# Fitting an antibody to ribonuclease P protein component 2

How does a binder cover greasy side chains when charged ones lie right beside them? That is the problem posed by this site on ribonuclease P protein component 2 from Candidatus Altarchaeota, where tryptophan, leucine and methionine share a surface with arginines and acidic residues. Hiding nonpolar groups from water is generally favorable, but burying a charge without a partner is costly.

The target sequence: MPKPLLPTLREKNRYIAFEVISDSQFERNELVRGVWAGVLGFLGEQGAGRTSLWAMDWDGSKSTGILRVNRKSVEEVRAAMALIRSVNNKNTVFRVLGVSGTLKSLREKFLNI

The starting binder, an antibody Fv: VH: QVQLQESGPGLVKPSETLSLTCTVSGFSTDNYDWHWVRQAPGKGLEWLGVILLLVLRRYNTPFTSRLTISVDTSKNQFSLKLSSVTAADTAVYYCARGYIEYFDHWGQGTLVTVSS VL: EIVLTQSPDFQSVTPKEKVTITCRASQSVDKYLHWYQQKPDQSPKLLIKHASTLHSGIPSRFSGSGSGTDFTLTINSLEAEDAATYYCQQGFIFPITFGQGTKLEIK

Backbone model:
């Protein structure tokens, strides 16, 4: 039987900085839903639900954004993002720029903010 | 223009399941998310959960064991089931259309009273 | 979970005056803070999205400002129809949360 995790292990979050490469421009919601669809397709409904994936930020001028996921799902979400080839039927590639435990560190190291 | 309307029983007995349906009129698209929010009498708003992409469900932490959100696309409906209700679940229940992080359309709300 | 704390809880205001309502988040929500108006016995109505963007159909006397943790809703010249409860809401960090509300009454 699986043991319950300690609260500090179960609820830790990670932040993923990413860049979008496409000839098209997107709104934040389009990209967030595109990531959700990719994660759903890679992990199935139960796997996608376990990620606690939520959008954090989007900068349309730089085509960069930030996602929040739980610590245990980082590698699965990165893999799912790497497999995405389209958003709203437009050719799209997601590139992960880095991962951090804090927004401050993520922005400084990977987004030059 | 989208319109949302909640329906279901206004009175539910303790320990039973609260069951509500939201009927959506107008266009239904993949670009929106479908939420339930409630408000106890004289209290603030409490987000219950969402269904994303018509299949992905996210629930607020206190409700993860009791709440089920489902969708019937053939009827343009999504539904709420909240099991094992108590008096603390007495509230006006709203369905809402979400654009990921905010709600741009709300139903008119339906009062559900949990009482013997 | 992000706690949103509004101030004040209640305010009685004279028509034509400027009203300011604040919302403080327990951690940064960037610009993803939204404001709703709820009149008695009505559903909430979206006023402001993304801290400062006025929703379609909302009068220009409403405005919003702020980012990060500190946000303000302003009604520049209060009208009688603005008597309502106002809520801030964040959707940046799961779960979605609301402030406790600010009730405005007209004197």
């Amino acid at each position: 039987m699986p043991k319950p995790l300690l609260p500090t292990l179960r609820e830790k979050n990670r932040y993923i900085a990413f860049e979008v490469i496409s000839d098209s421009q997107f709104e934040r919601n389009e990209l967030v839903r595109g990531v959700w669809a990719g994660v759903l397709g890679f992990l199935g409904e139960q796997g996608a639900g376990r990620t606690s994936l939520w959008a954090m930020d989007w900068d349309g001028s730089k085509s960069t954004g930030i996602l929040r996921v739980n610590r245990k799902s980082v590698e699965e979400v990165r893999a799912a993002m790497a497999l995405i080839r389209s958003v709203n039927n437009k050719n799209t590639v997601f590139r992960v720029l880095g991962v951090s435990g804090t927004l401050k560190s993520l922005r400084e190291k990977f987004l030059n903010i | 223009q989208v319109q949302l309307q909640e329906s279901g029983p206004g009175l539910v007995k303790p320990s039973e399941t609260l069951s509500l349906t939201c009927t959506v009129s107008g266009f239904s698209t993949d670009n929106y998310d479908w939420h339930w929010v409630r408000q106890a009498p004289g209290k603030g708003l409490e987000w219950l959960g969402v269904i994303l992409l018509l299949v992905l469900r996210r629930y607020n932490t206190p409700f993860t064991s009791r709440l089920t959100i489902s969708v019937d696309t053939s009827k343009n409906q999504f539904s709420l089931k909240l099991s094992s209700v108590t008096a603390a679940d007495t509230a006006v229940y709203y369905c809402a259309r979400g654009y990921i992080e905010y709600f741009d359309h709300w139903g008119q709300g339906t009062l559900v009273t949990v009482s013997s | 979970e992000i706690v949103l704390t509004q101030s004040p809880d209640f305010q009685s205001v004279t028509p034509k005056e400027k009203v300011t309502i604040t919302c403080r988040a327990s951690q940064s929500v960037d610009k993803y803070l939204h404001w709703y108006q709820q009149k008695p016995d009505q559903s909430p109505k979206l006023l402001i999205k993304h801290a400062s963007t006025l929703h379609s159909g909302i009068p220009s006397r409403f405005s919003g400002s702020g980012s990060g943790t500190d946000f303000t809703l302003t009604i520049n010249s209060l009208e009688a129809e603005d008597a309502a409860t106002y809520y801030c809401q964040q959707g940046f960090i799961f779960p979605i949360t609301f402030g406790q509300g600010t009730k405005l009454e007209i004197k």

The structures here are predicted, and every binding outcome is computed from them rather than measured. Binder residues are marked VH or VL, and numbering runs sequentially along each chain.

At the start, leucines in CDR-H2 cover W36 and L40 on a target helix, while VH D33 and VH E101 pair with target R33 and R28, respectively. CDR-L3 lies against target loop residues W54 and M56. Each trial modifies the incumbent, the best design so far.

## Trial 1: VH D30->L and VH Y32->R

Here's what VH D30->L and VH Y32->R do to this binder: they lower its predicted affinity. In the incumbent's CDR-H1, the backbone of D30 hydrogen-bonds to target R33, and Y32 grazes the same arginine. The variant cannot be placed reliably, so its contacts are unknown. Removing a negative charge and adding a positive one near an arginine may be unfavorable, but neither substitution can be blamed alone. The starting design stays.

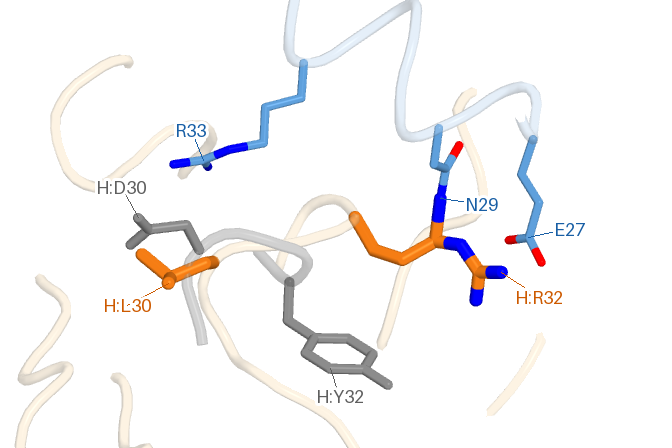
VH D30->L and VH Y32->R near target E27, N29 and R33, with old side chains in gray, new ones in orange and target residues in blue. Throughout, dashed lines are the polar contacts of just the one model drawn; the text counts only contacts that most of the models share.

## Trial 2: VH E101->D and VL F92->I

With VH E101->D and VL F92->I, modelled binding is a regression from the incumbent. Beforehand, E101 in CDR-H3 forms a salt bridge with target R28, and F92 in CDR-L3 rests on target M56. The substitutions shorten the acid and trade a flat ring for a branched chain. No dependable pose emerges to show which change matters, and the pair is dropped.

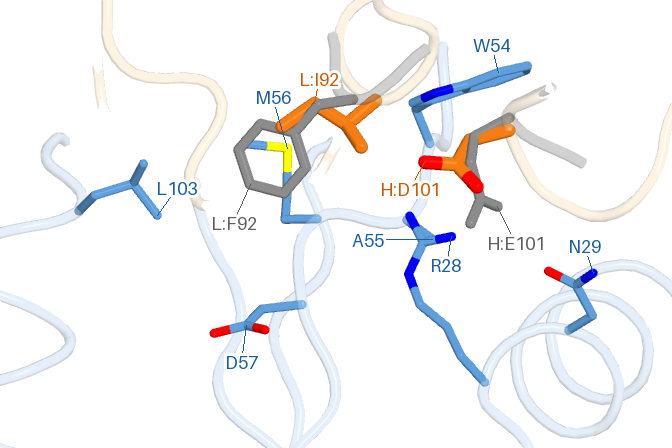
VH E101->D and VL F92->I, laid onto the earlier design's pose, with target R28, N29, M56 and D57.

## Trial 3: VH E101->D and VL D30->S

The outcome of VH E101->D with VL D30->S is a predicted gain in binding. The shorter VH D101 still reaches target R28. In CDR-L1, D30 holds a negative charge close to target D57, whereas the neutral serine just brushes it. Relief of that repulsion is a plausible explanation, though the serine is not tested alone. VH L56 loses touch with target L40, but the variant becomes the incumbent with both substitutions.

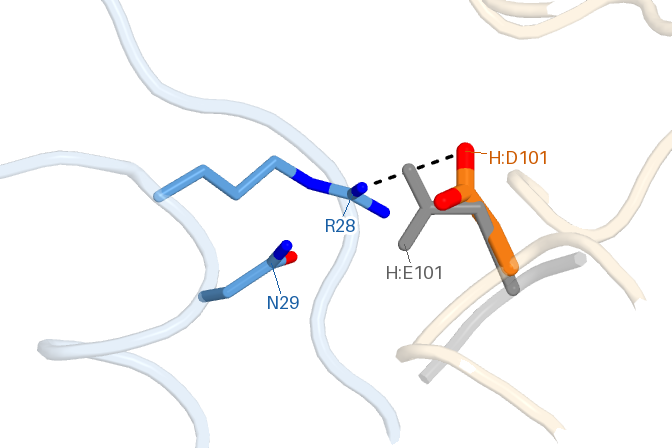
VH E101->D beside target R28 and N29.

## Trial 4: VL I93->F

VL I93->F has a favorable consequence for modelled complex formation. Isoleucine at this CDR-L3 position touches target M56; phenylalanine keeps that contact and extends to target L103. VH L56 also returns to target L40. The broad ring probably covers this part of the surface better than a branched chain does, and it is carried forward.

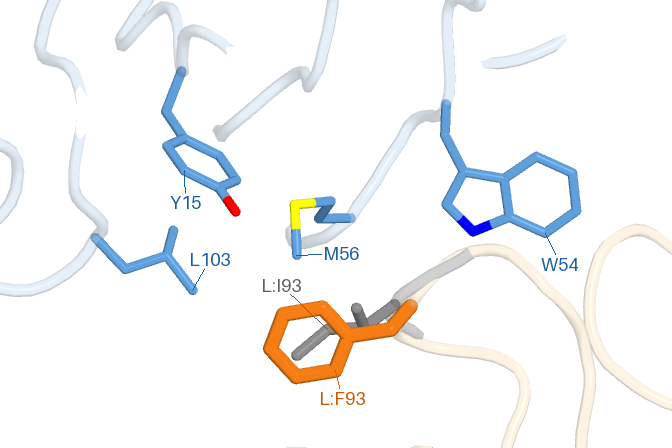
VL I93->F among target Y15, W54, M56 and L103.

## Trial 5: VL F93->D

VL F93->D lowers the binder's expected affinity. Aspartate forms a salt bridge with target R68 but gives up the ring's contacts with target M56 and L103. Farther away, VH I100 gains target W36, while CDR-H2 loses contacts with target A37 and L40. The new ion pair apparently cannot repay the lost nonpolar packing, so phenylalanine stays.

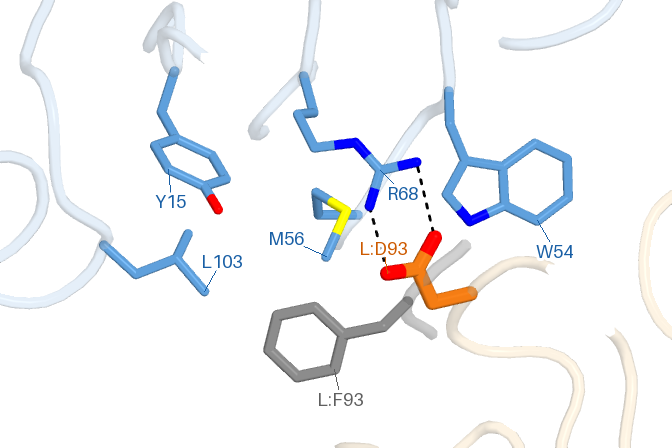
VL F93->D with target M56, R68 and L103.

## Trial 6: VL F92->V

With VL F92->V, predicted binding is about level with the incumbent. Valine preserves the backbone hydrogen bond to target W54 and the contact with target M56, but no longer reaches target D57. VL Y32 also loses its hydrogen bond to that aspartate. New contacts from VH L53 and VH R58 may offset these losses. The incumbent keeps phenylalanine.

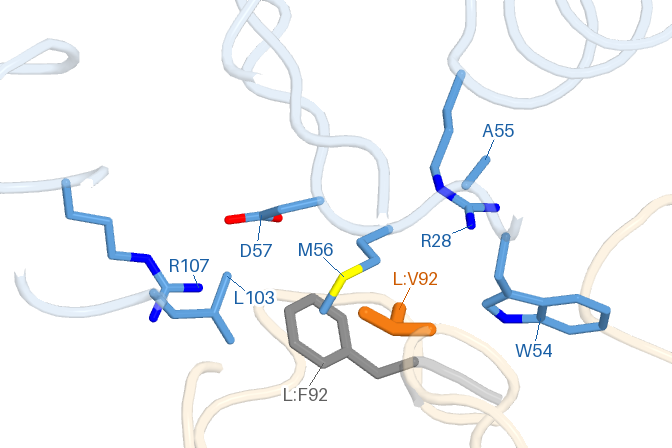
VL F92->V alongside target W54, M56 and D57.

## Trial 7: VH L56->Y

The computed outcome of VH L56->Y is no real change in binding. This CDR-H2 leucine lies against target W36 and L40. Tyrosine stays on the tryptophan but exchanges target L40 for A48 and G49. It looks like an even trade between neighboring patches, and leucine is retained.

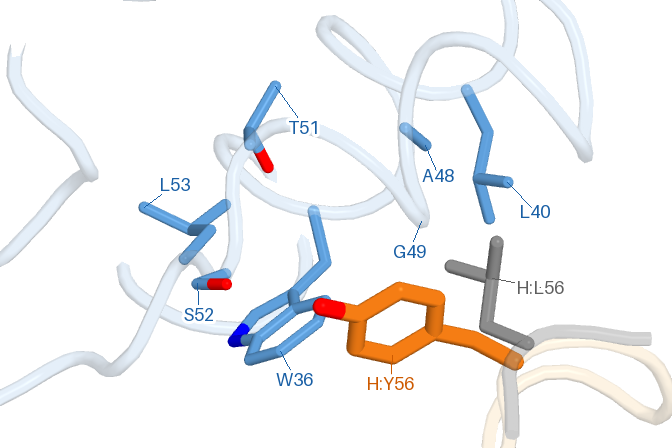
VH L56->Y near target W36, L40, A48 and G49.

## Trial 8: VL Y32->F

For modelled complex formation, VL Y32->F means a loss. The CDR-L1 tyrosine leans on target R28 and D57 and hydrogen-bonds to the latter. Phenylalanine keeps only the arginine contact. Because the two side chains differ by a single hydroxyl, that group's bond to the target carboxylate is the likely missing ingredient. Tyrosine stays.

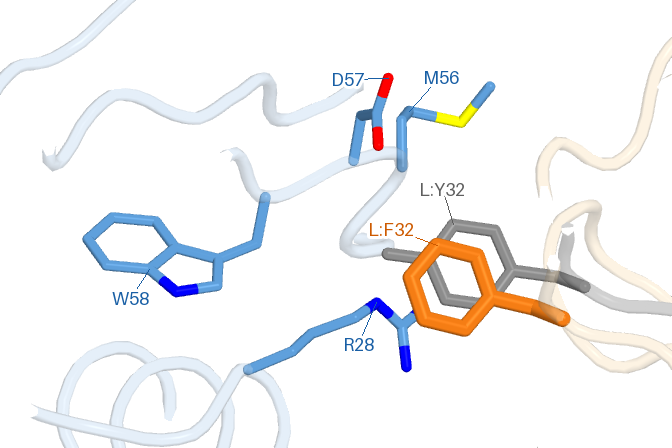
VL Y32->F with target R28, D57 and W58.

## Trial 9: VH L52->N

Here's what VH L52->N does: it sharply lowers predicted affinity. Both side chains contact target W36 from CDR-H2, but with asparagine the binder shifts position. VH L53 comes off that tryptophan, and the salt bridge from VH D33 to target R33 breaks. A polar amide is probably a poor replacement for leucine against an indole ring, with effects that spread to its neighbors. The substitution is discarded.

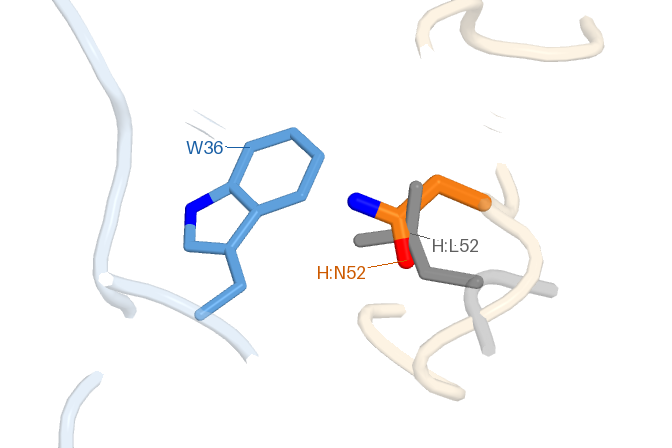
VH L52->N next to target W36.

## Trial 10: VH D33->Y

VH D33->Y is a large regression from the incumbent in computed binding. The CDR-H1 aspartate forms a salt bridge with target R33, while the tyrosine variant has no trustworthy bound arrangement. The substitution removes a complementary charge and inserts a bulky ring at once, and either could contribute. Aspartate remains.

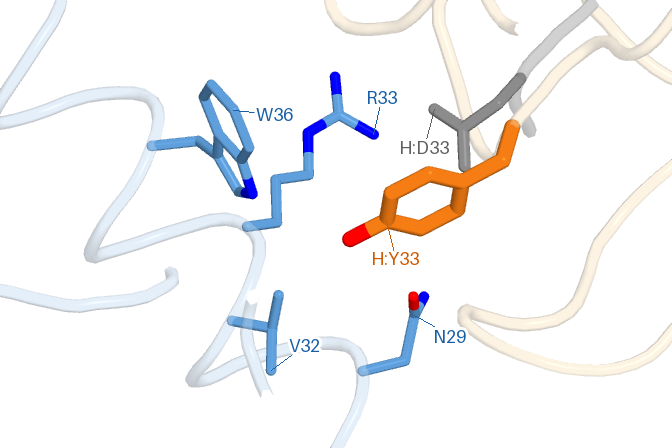
VH D33->Y with target N29, V32, R33 and W36.

## Trial 11: VH N31->Y

The outcome of VH N31->Y is essentially unchanged predicted binding. This CDR-H1 asparagine only skims target N29 and R33. Tyrosine makes a hydrogen bond to target N29, but through its backbone, which suggests that the ring itself has little to do here. The incumbent stands.

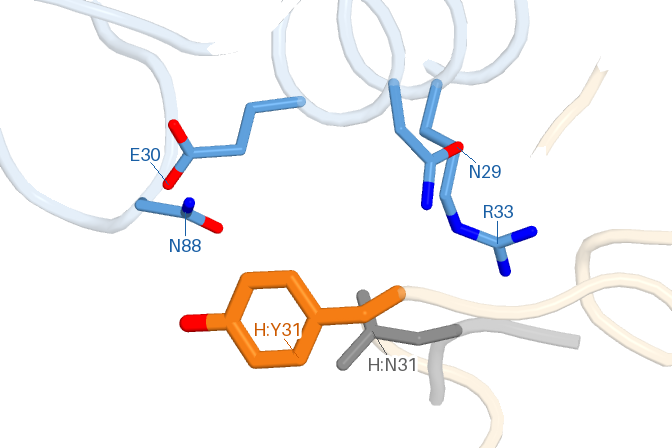
VH N31->Y near target N29, E30 and R33.

## Trial 12: VH I100->V

The consequence of VH I100->V for modelled complex formation is a large gain. Isoleucine in CDR-H3 touches target N29 and V32. Valine, although one carbon smaller, contacts target R33 and W36 as well. Elsewhere, VH V50 and the framework residue VH W47 close onto target W54, and VH R58 is no longer near the like charge of target R68. Some backbone hydrogen bonds also rearrange.

Valine's shape may let the loop settle against the helix in a way that isoleucine's does not, improving the fit beyond this one position. The variant becomes the incumbent.

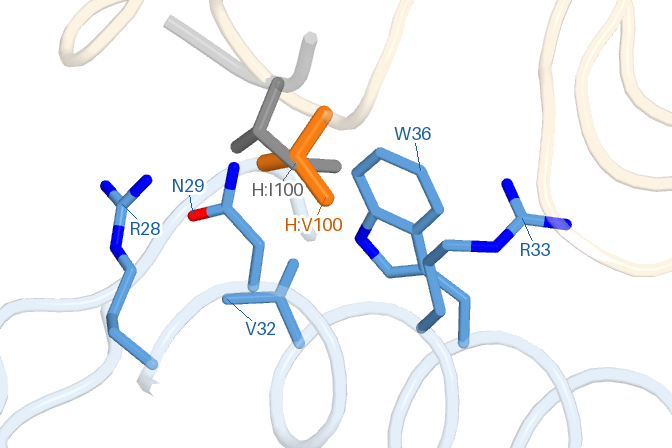
VH I100->V among target N29, V32, R33 and W36.

## Trial 13: VH Y99->K and VH V100->W

Together, VH Y99->K and VH V100->W keep expected affinity about unchanged. Lysine gives up tyrosine's contact with target R33 and its backbone bond to target N29, but pairs with target E27. Tryptophan leaves target N29 and R33, keeps V32 and W36, and reaches W54 and A55, hydrogen-bonding to the alanine's backbone. The VH D33 salt bridge is lost.

Gains and losses seem to cancel, so a large residue can fit at VH 100, at least alongside this lysine. Neither substitution is kept.

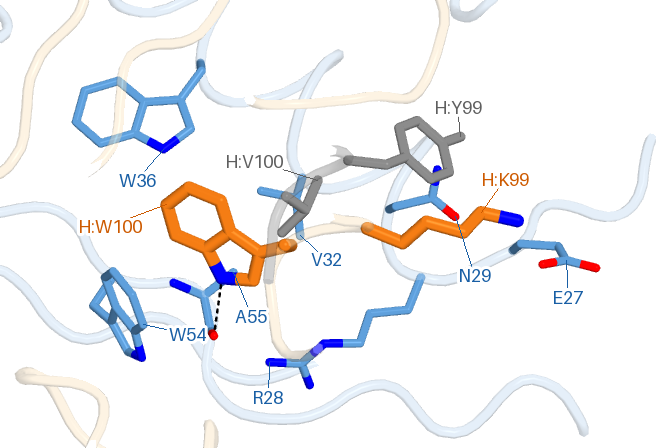
VH Y99->K and VH V100->W with target E27, N29, V32, W36, W54 and A55.

## Trial 14: VH Y99->H

With VH Y99->H, predicted binding falls behind the incumbent. Tyrosine lies against target N29 and R33, with a backbone hydrogen bond to the former. Histidine makes only glancing contact with target R28 and N29, and VH D33 again loses its salt bridge. The smaller ring seems to offer neither tyrosine's coverage nor lysine's ion pair. Tyrosine is retained.

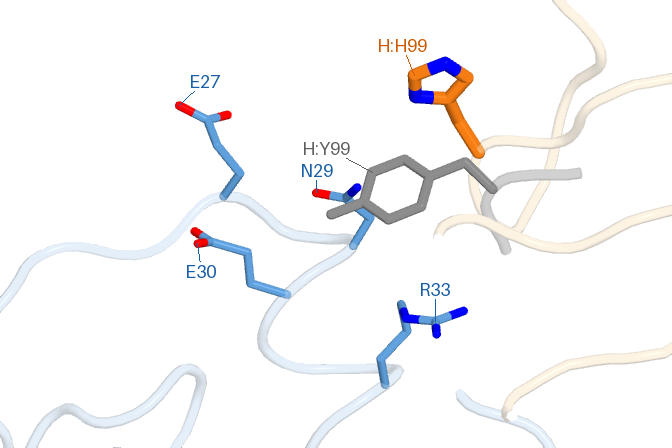
VH Y99->H beside target E27, N29, E30 and R33.

## Trial 15: VL F93->M

The outcome of VL F93->M is a computed loss of binding. In the current incumbent, the phenylalanine rests on target R68; methionine contacts target M56 instead. VH W47 and VH V50 both release target W54, and VH R58 again sits near the positive charge of target R68. A rigid ring may support the overall fit better than a flexible chain, even a nonpolar one. Phenylalanine stays.

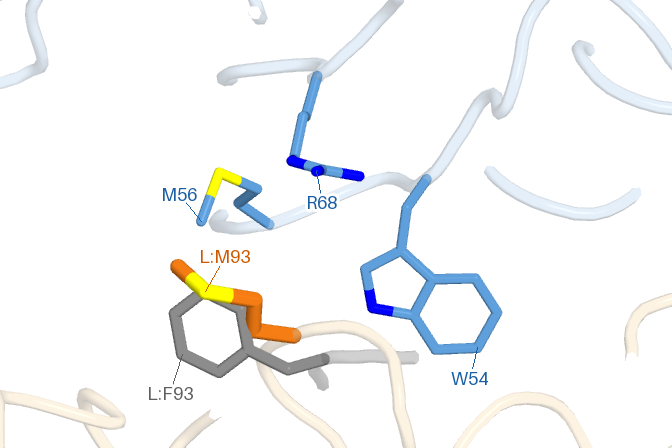
VL F93->M with target W54, M56 and R68.

## Trial 16: VH L53->W and VL F92->V

For modelled complex formation, VH L53->W with VL F92->V brings a large loss. Tryptophan keeps leucine's contacts with target W36, A37 and L40 and adds R33. Valine holds target M56, lets go of D57 and gains a backbone bond to W54. Meanwhile VH W47, V50 and R58 all lose their packing against target W54.

The valine alone is roughly neutral in trial 6, so suspicion falls on the tryptophan's bulk. That comparison involves an earlier incumbent, however, and a joint effect remains possible. Both substitutions are dropped.

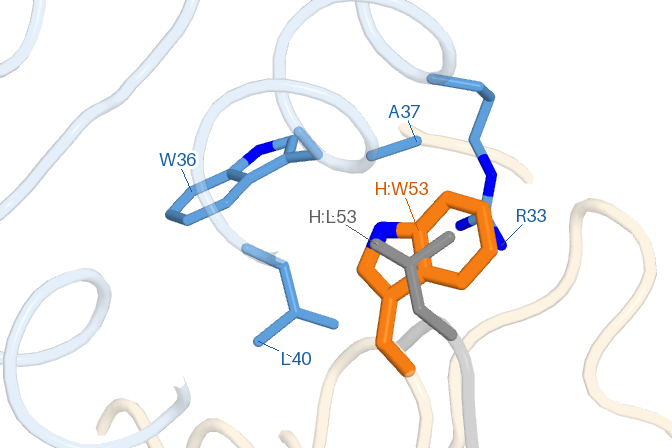
VH L53->W near target R33, W36, A37 and L40.

## The final design

The best design is the incumbent from trial 12, carrying VH I100->V, VH E101->D, VL D30->S and VL I93->F. Its predicted binding is far better than that of the starting design, and its interface is modelled with confidence.

Its sequence: VH: QVQLQESGPGLVKPSETLSLTCTVSGFSTDNYDWHWVRQAPGKGLEWLGVILLLVLRRYNTPFTSRLTISVDTSKNQFSLKLSSVTAADTAVYYCARGYVDYFDHWGQGTLVTVSS VL: EIVLTQSPDFQSVTPKEKVTITCRASQSVSKYLHWYQQKPDQSPKLLIKHASTLHSGIPSRFSGSGSGTDFTLTINSLEAEDAATYYCQQGFFFPITFGQGTKLEIK

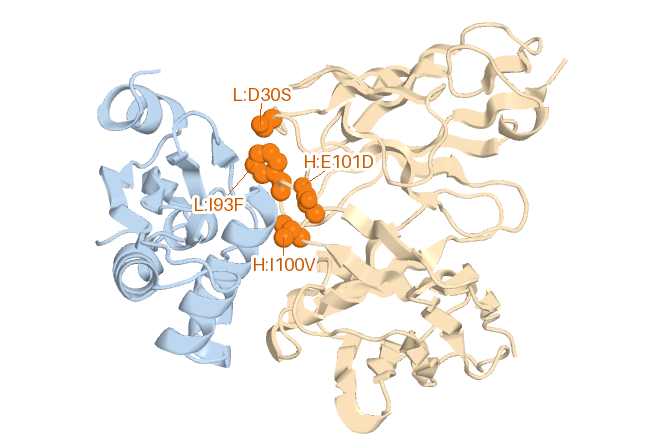
The whole final complex, with the target in pale blue, the binder in pale orange and side chains that differ from the start as orange spheres.

## What this target wants from a binder

The predictions favor nonpolar cover for the target's tryptophans. VH L52, L53 and V100 meet target W36, while VH W47 and V50 join VL F94 and I96 around target W54. Shape matters too: valine outperforms isoleucine at VH 100, and phenylalanine outperforms isoleucine, methionine and aspartate at VL 93.

Around that core, they favor matched polar partners. Aspartates at VH 33 and VH 101 face target R33 and R28, and VH Y99 lies over target N29. Target D57 is best served by neutral hydrogen-bond donors, with both VL S30 and VL Y32 bonding to it in the final model. VH 31, VH 56 and VL 92 each tolerate the single substitution tried there.

The predictions argue against a polar amide at VH 52, tyrosine at VH 33, histidine at VH 99 and removing the hydroxyl at VL 32. Less certainly, because they come from paired substitutions, they also discourage an acid at VL 30, added positive charge in CDR-H1 and tryptophan at VH 53.